# Side-chain changes in a nanobody against a Cytophaga AIG2-like protein

The target is a gamma-glutamylcyclotransferase AIG2-like domain-containing protein from Cytophaga, possibly a single domain of it.

Target sequence: MHIFVYGTLKKTYKNLNAFTAVFHANTEWLCHAVVKGDMYMKDWYPALKLGGENLVFGEIYRINSPVLLETIDQYEDAITQEEYAIKLKHLDPITSDYVRRHIRIDDMECWIYEYLGEVSERMRIENGVFEMR

Starting nanobody: QVQLQESGGGLVQAGGSLRLSCAGSGRTGSILLTAWFRQAPGKEREFVSSILLRRGVTVYRDSVKGRFTIARDNAANAVYLQMNSLKPEDTAVYYCAADLRNGENSYWGQGTQVTVSS

Modelled complex:
């Protein structure tokens, strides 16, 4: 299984966070990749909204440990795409910060985290590249 | 605001056991994840194990699965690493690290030496 990351988990972002080290120890870097979306700076972390005409630049990793995905979900406070759809249909409240979606990138099936919170244009990262501040 | 102290390292014969402890002080209630790393001389630091404290989700490096156990010790306000069936290749300085719920940076301990003799 594969994951697309666009923020602090990228190897090019050189983060010394313990969670980043856990991620890299349990994955294999594959390639650079691009998705359609808008990227925002939410406080100190990136927030991705999928769709539209702009590009977001990131990296694809192979996940070697199935439990890592559960770890990422809990660390990021994320809901699965299936759970998200059920909550929307039932009008249940959604308190998660991210939804974990499954998308296709260049013939690869990838997990990706989309931000569910509110953003504004002043937060936008115009070039779609999240860099160390 | 959080300080970490490792303990429990030492010299042990191959096949033996050690229990490392990562004790936290300060605002430890905000810790979301605790992880163990190790570094042998001349090698890069490597991941050993991690635990998400609220729900107890654990991850292990493949080479330690079935030999090492990470767990929370509520009585000591600590996370421990039980290391069984130790091998000489487990010889390293072991570090614990913690991430807070809304923290940008991690907190790291100073390390404890584990030496496994053949």
């Amino acid at each position: 299984m594969h994951i697309f990351v666009y923020g602090t988990l990228k190897k090019t972002y050189k983060n010394l966070n313990a969670f980043t080290a856990v991620f890299h120890a349990n994955t294999e870097w594959l390639c650079h990749a691009v998705v359609k979306g808008d990227m925002y700076m939410k406080d100190w972390y990136p927030a991705l909204k999928l769709g539209g005409e702009n590009l977001v630049f990131g990296e694809i990793y192979r996940i070697n440990s199935p439990v890592l995905l559960e770890t990422i979900d809990q660390y990021e406070d994320a809901i699965t795409q299936e759970e998200y759809a059920i909550k929307l249909k039932h009008l249940d409240p959604i308190t998660s910060d991210y939804v974990r979606r499954h998308i296709r990138i260049d013939d690869m099936e990838c997990w990706i985290y989309e931000y569910l919170g509110e953003v504004s244009e002043r937060m936008r990262i115009e070039n779609g590249v999240f860099e160390m501040r | 605001q959080v300080q970490l102290q490792e303990s429990g390292g030492g010299l042990v014969q191959a096949g033996g056991s050690l229990r490392l402890s990562c004790a936290g002080s300060g605002r430890t209630g905000s810790i979301l994840l605790t992880a163990w790393f190790r570094q042998a001389p001349g090698k890069e630091r490597e991941f050993v194990s991690s635990i998400l404290l609220r729900r107890g989700v654990t991850v292990y490096r493949d080479s330690v699965k079935g030999r090492f156990t990470i767990a929370r010790d509520n009585a000591a306000n600590a996370v421990y690493l039980q290391m069984n069936s130790l091998k000489p290749e487990d010889t390293a300085v072991y570090y614990c690290a913690a991430d807070l719920r809304n923290g940008e940076n991690s907190y790291w301990g100073q390390g404890t030496q584990v030496t496994v003799s053949s």

The target site comprises helical residues, notably Ala18, Phe19, Val22, Thr71, Gln74 and Tyr75, and the loop residues Leu16, Asn17, Trp44 and Met132. All structures and binding changes described here are computed, not measured.

Numbering is sequential along each chain, without an antibody scheme. Every change is in the nanobody, and each step is compared with the reference, the best design up to that point.

## Leu33 to Ile, Asp99 to Asn, Glu104 to Ala

In this mutant, predicted binding is greatly diminished. No reliable pose emerges. In the reference, Leu33 (CDR1) lies against target Tyr75, while in CDR3 Glu104 meets target Trp44 and Asp99 hydrogen-bonds to target Tyr75 and the Phe19 backbone. Asparagine lacks aspartate's charge, which may weaken that anchoring.

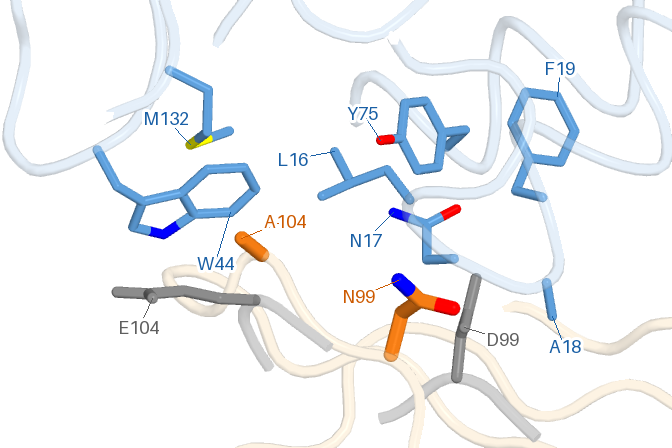
Asp99 to Asn and Glu104 to Ala near target Phe19, Trp44 and Tyr75, with old side chains gray, new ones orange and target residues blue. These views use one predicted model apiece and draw its polar contacts as dashes; the discussion ignores those that don't recur across predictions.

## Ser50 to His, Gly103 to Arg, Ser106 to Tyr

The predicted call is much worse. Ser50 (CDR2) and Gly103 only graze the target, whereas Ser106 hydrogen-bonds to the target Ala18 backbone. The larger replacements may crowd the interface, although the pose is too uncertain to tell.

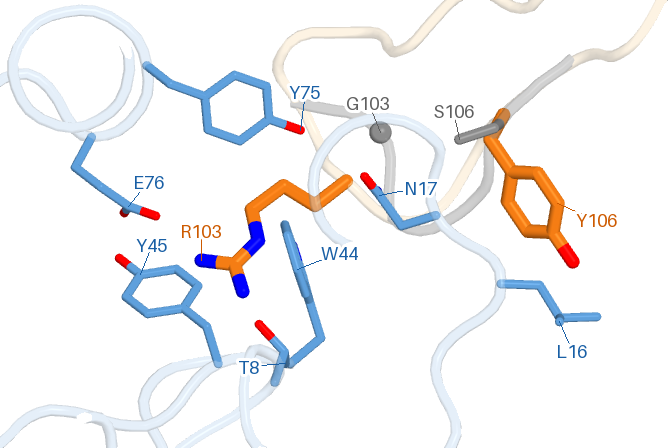
Gly103 to Arg and Ser106 to Tyr, overlaid on the earlier pose, near target Asn17 and Trp44.

## Ser50 to Lys, Leu52 to Ser, Ala97 to Met

Computed binding strength seems far below the reference, and the complex is poorly defined. Serine probably cannot reproduce the packing of Leu52 on target Thr71 and Gln74. The other changes put long side chains beside target Val22 and Ala18.

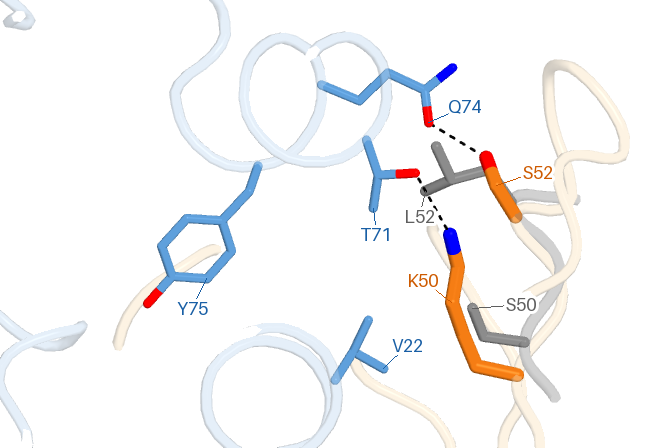
Ser50 to Lys and Leu52 to Ser near target Val22, Thr71 and Gln74.

## Leu33 to Asp, Val59 to Thr, Asp99 to Ile

Modelled binding of this mutant is sharply diminished, with no dependable pose. A charge replaces the leucine facing target Tyr75, and isoleucine cannot make the side-chain hydrogen bonds of Asp99. Both are plausible costs, while Val59 has little contact to lose.

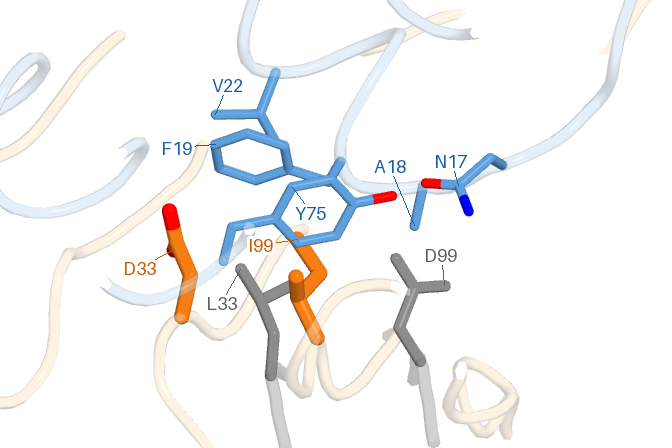
Leu33 to Asp and Asp99 to Ile near target Phe19 and Tyr75.

## Leu52 to Phe

The predicted call is better. Phenylalanine keeps leucine's contacts with target Thr71 and Gln74 and also reaches Phe19, suggesting that a broad nonpolar ring fills this space well. Binder Leu33 gains target Phe19, and binder Glu104 gains target Met132 and a backbone hydrogen bond to Asn17, although Asp99 releases target Tyr75. This variant becomes the reference.

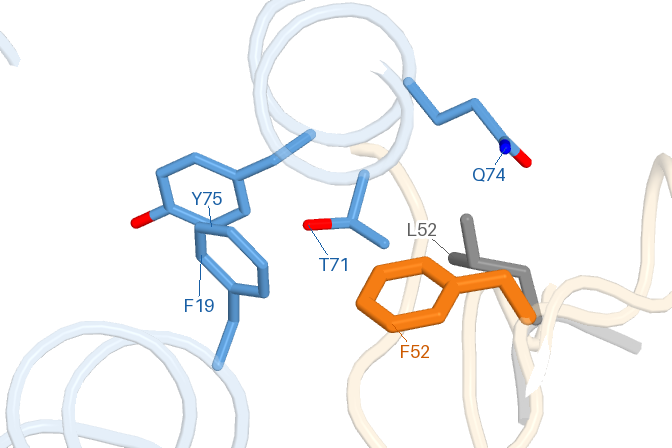
Leu52 to Phe near target Phe19, Thr71, Gln74 and Tyr75.

## Phe52 to Trp, Val57 to Asn, Gly103 to Lys

Predicted strength falls far below the reference. Trp52 and Asn57 hydrogen-bond to target Gln74 and Thr71, respectively, and Lys103 forms a salt bridge with target Glu76. However, position 52 loses target Phe19, position 57 loses Glu70 and position 104 loses Met132. The new polar contacts apparently fail to offset the lost packing.

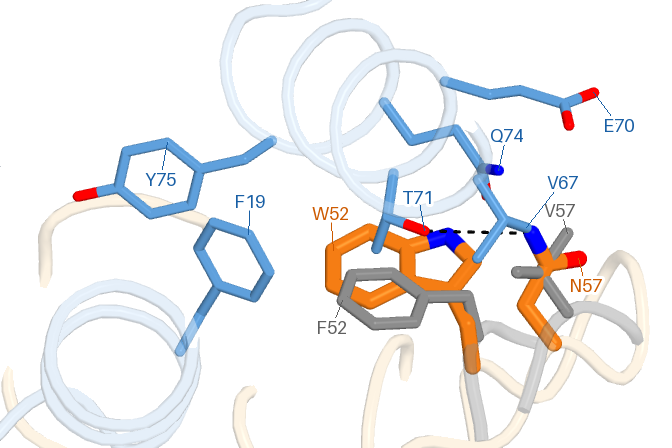
Phe52 to Trp and Val57 to Asn near target Phe19, Thr71 and Gln74.

## Phe52 to His, Arg55 to Tyr, Asp99 to Tyr

Computed binding is greatly diminished in this mutant, which cannot be placed reliably. Position 52 becomes more polar, Arg55 gives up its salt bridge with target Glu70, and a bulky ring replaces the aspartate bonded to the target's Ala18 and Phe19 backbone. Any of these could contribute.

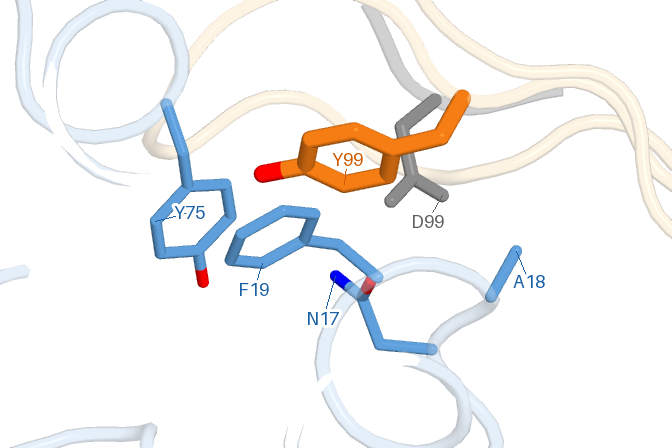
Asp99 to Tyr near target Asn17, Ala18 and Phe19.

## Arg54 to Asn, Val57 to Ala, Gly103 to Ser

The modelled call is much worse. The Arg54 salt bridge with target Asp77 disappears, and the smaller Ala57 no longer rests on target Glu70. Ser103, like glycine, only brushes target Trp44, while neighbouring Glu104 loses its hold on target Asn17 and Met132.

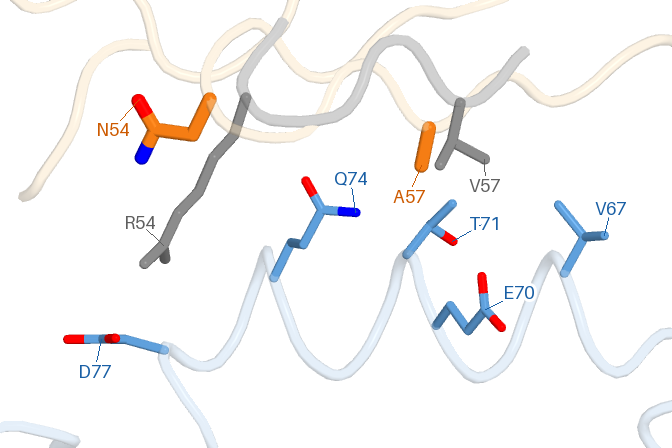
Arg54 to Asn and Val57 to Ala near target Glu70 and Asp77.

## Gly103 to Asp

Binding is predicted to be far weaker than in the reference. Contact with target Trp44 stays marginal. Binder Val57 gains target Thr71, but Glu104 again loses target Asn17 and Met132, so glycine's flexibility may help position the loop here.

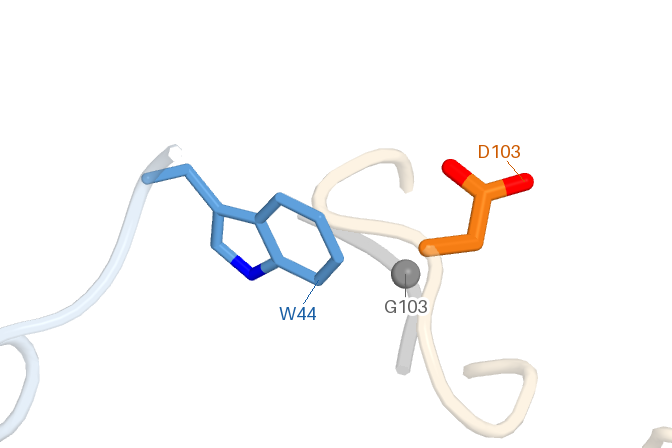
Gly103 to Asp beside target Trp44.

## Phe52 to Tyr, Asp99 to Lys, Ser106 to Asn

This mutant shows severely diminished predicted binding and no settled pose. Asp99 and Ser106 both hydrogen-bond to the target Ala18 backbone in the reference. Lysine cannot accept such bonds, a likely problem, though the other changes may also matter.

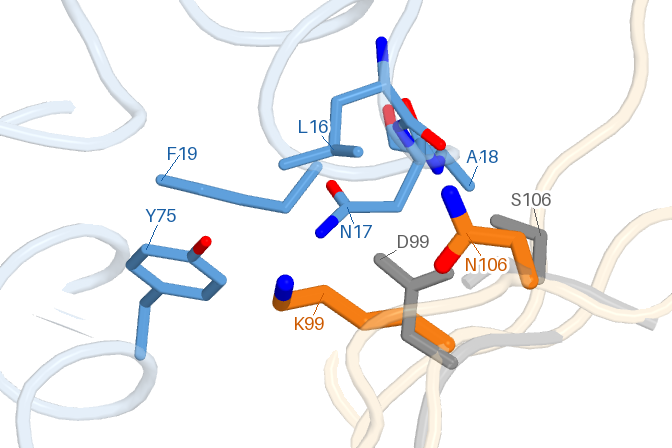
Asp99 to Lys and Ser106 to Asn, overlaid on the earlier pose, near target Ala18 and Phe19.

## Leu33 to Phe, Val57 to Thr, Glu104 to Pro

The computed call is better. Phe33 extends leucine's contact with target Phe19 across Ala18 and Val22, a nonpolar patch suited to a ring. Thr57 retains target Glu70, adds Thr71 and hydrogen-bonds to Gln74. Pro104 keeps glutamate's contacts, adds target Leu16 and may stiffen the loop. Binder Phe52 also reaches target Tyr75. The individual contributions are unresolved, and all three changes enter the reference.

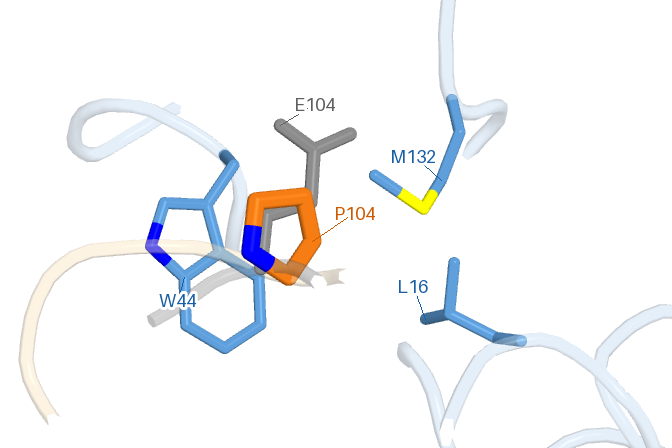
Glu104 to Pro near target Leu16, Trp44 and Met132.

## Phe52 to Asn

Modelled strength seems far lower than for the reference. This change alone leaves the pose unresolved, presumably because a small amide cannot replace a ring spanning target Phe19, Thr71, Gln74 and Tyr75.

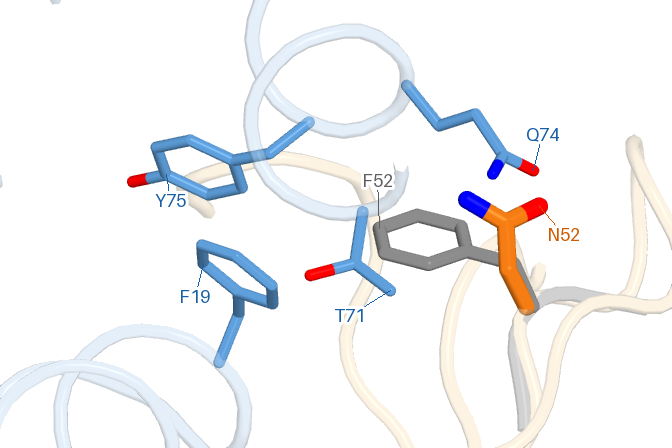
Phe52 to Asn, overlaid on the earlier pose, near target Phe19, Thr71, Gln74 and Tyr75.

## Gly103 to Glu

The mutant's predicted binding is greatly diminished. Position 103 still only skims target Trp44, and binder Thr57 loses target Thr71. These small differences do not explain so large a drop.

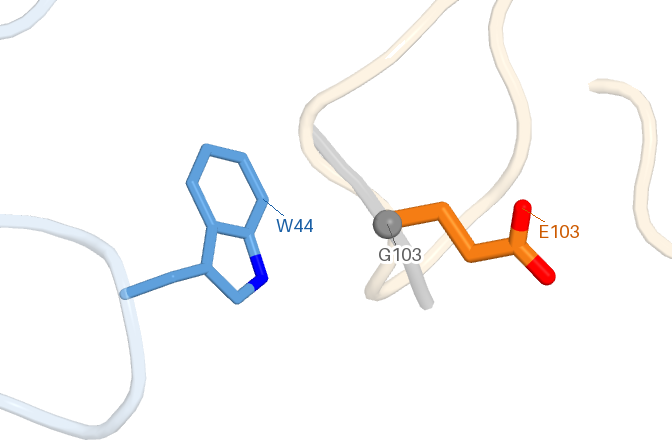
Gly103 to Glu beside target Trp44.

## Phe33 to Leu, Val59 to Pro, Ala97 to Leu

The predicted call is much worse, and the docking is uncertain. Leucine at 33 appears in earlier, well-defined complexes, so the other changes are suspect. Pro59 may distort the backbone, and Leu97 may crowd target Ala18.

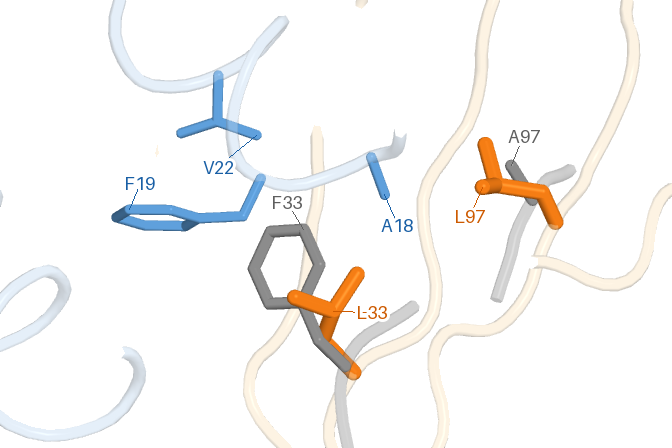
Phe33 to Leu and Ala97 to Leu near target Ala18, Phe19 and Val22.

## Gly103 to Glu, Asn105 to Ser, Ser106 to Ala

Computed binding strength seems higher than for the reference. Positions 105 and 106 give up hydrogen bonds to the target backbone at Leu16 and Ala18, but Ala106 now packs against target Ala18 as well as Asn17. Glu103 remains peripheral. Since Glu103 alone is unfavorable, the gain probably depends on one or both neighbouring changes, perhaps through a closer fit. All three are carried forward.

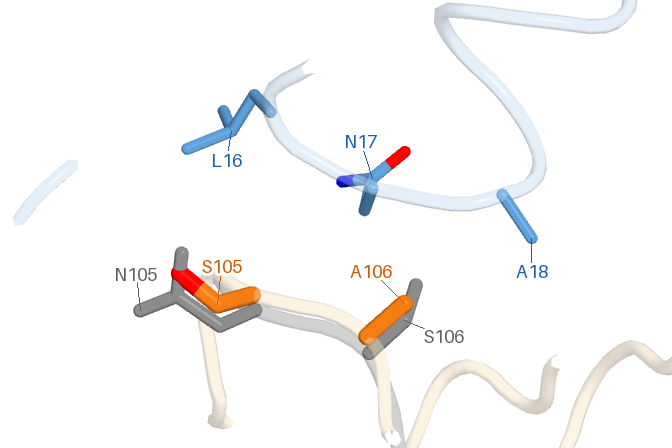
Asn105 to Ser and Ser106 to Ala near target Leu16, Asn17 and Ala18.

## Phe33 to Met, Val59 to Gly, Ala97 to Ile

Predicted binding is sharply diminished in this mutant. Met33 retains only target Phe19, and Gly59 makes no lasting contact. Ile97 gains target Ala18, but Ala106 loses it, and framework Phe47 leaves target Ala25 and Asn26. New contacts with target Tyr75 and Trp44 apparently do not compensate.

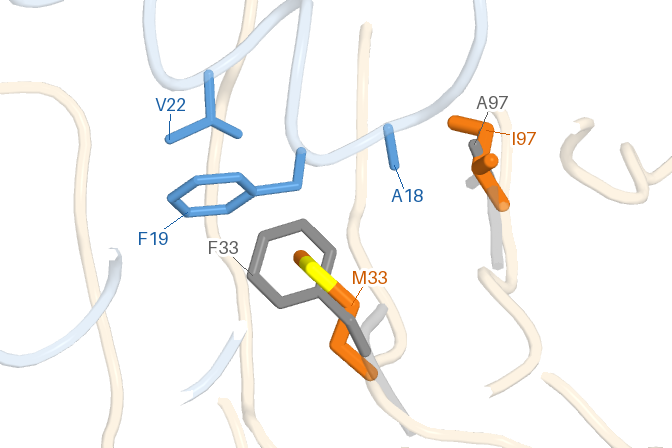
Phe33 to Met and Ala97 to Ile near target Ala18, Phe19 and Val22.

## Asp99 to Glu, Ser105 to Glu, Ala106 to Val

The modelled call is much worse, with no trustworthy pose. All three side chains grow beside the target's Leu16 to Phe19 segment. Glu99 preserves the charge but may be too long for aspartate's backbone hydrogen bonds.

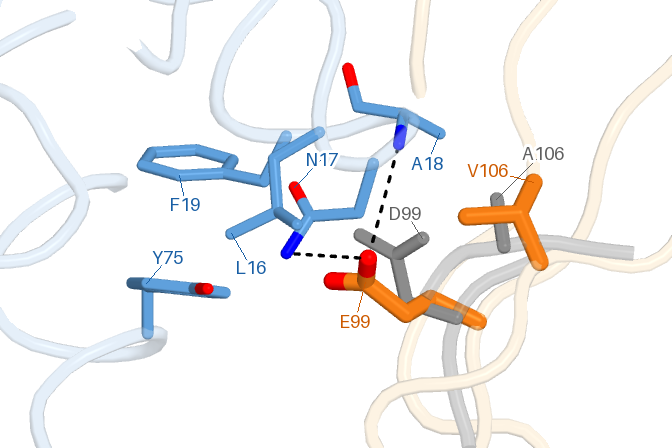
Asp99 to Glu and Ala106 to Val near target Asn17, Ala18 and Phe19.

## Arg55 to Tyr, Pro104 to Met, Ser105 to Trp

Predicted strength is lower than for the reference. Tyr55 still meets target Gln74, and Met104 keeps proline's contacts while joining Trp105 against target Leu16. Binder Phe52, however, loses target Phe19 and Thr71, which may outweigh the added packing.

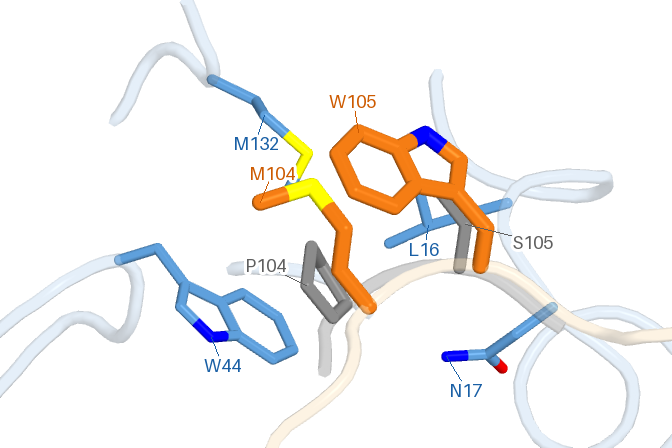
Pro104 to Met and Ser105 to Trp near target Leu16, Trp44 and Met132.

## Final design and target preferences

The best design carries Phe33, Phe52, Thr57, Glu103, Pro104, Ser105 and Ala106. Its interface is confidently modelled, and its predicted binding is far better than that of the start.

Final sequence: QVQLQESGGGLVQAGGSLRLSCAGSGRTGSILFTAWFRQAPGKEREFVSSIFLRRGTTVYRDSVKGRFTIARDNAANAVYLQMNSLKPEDTAVYYCAADLRNEPSAYWGQGTQVTVSS

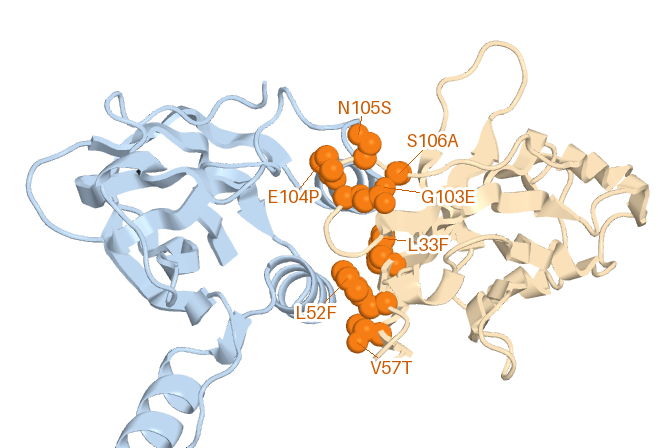
The final complex, with the target pale blue, the binder pale orange and side chains differing from the start as orange spheres.

The predictions favor phenylalanine at binder positions 33 and 52, flanking target Phe19, with the clearest evidence at 52. Framework Phe37 and Phe47 extend this packing along the target helix from Ala21 to Asn26, while Thr57 and Arg55 meet target Gln74. In CDR3, they favor Asp99 as a short hydrogen-bond acceptor for the target's Ala18 and Phe19 backbone, Pro104 against target Trp44 and Met132, and a small residue at 106.

The predictions disfavor a small polar residue at 52 and an acid introduced alone at 103. Replacing Asp99 or enlarging positions 50, 97 or 106 also fares poorly, although these changes occur only in combination with others.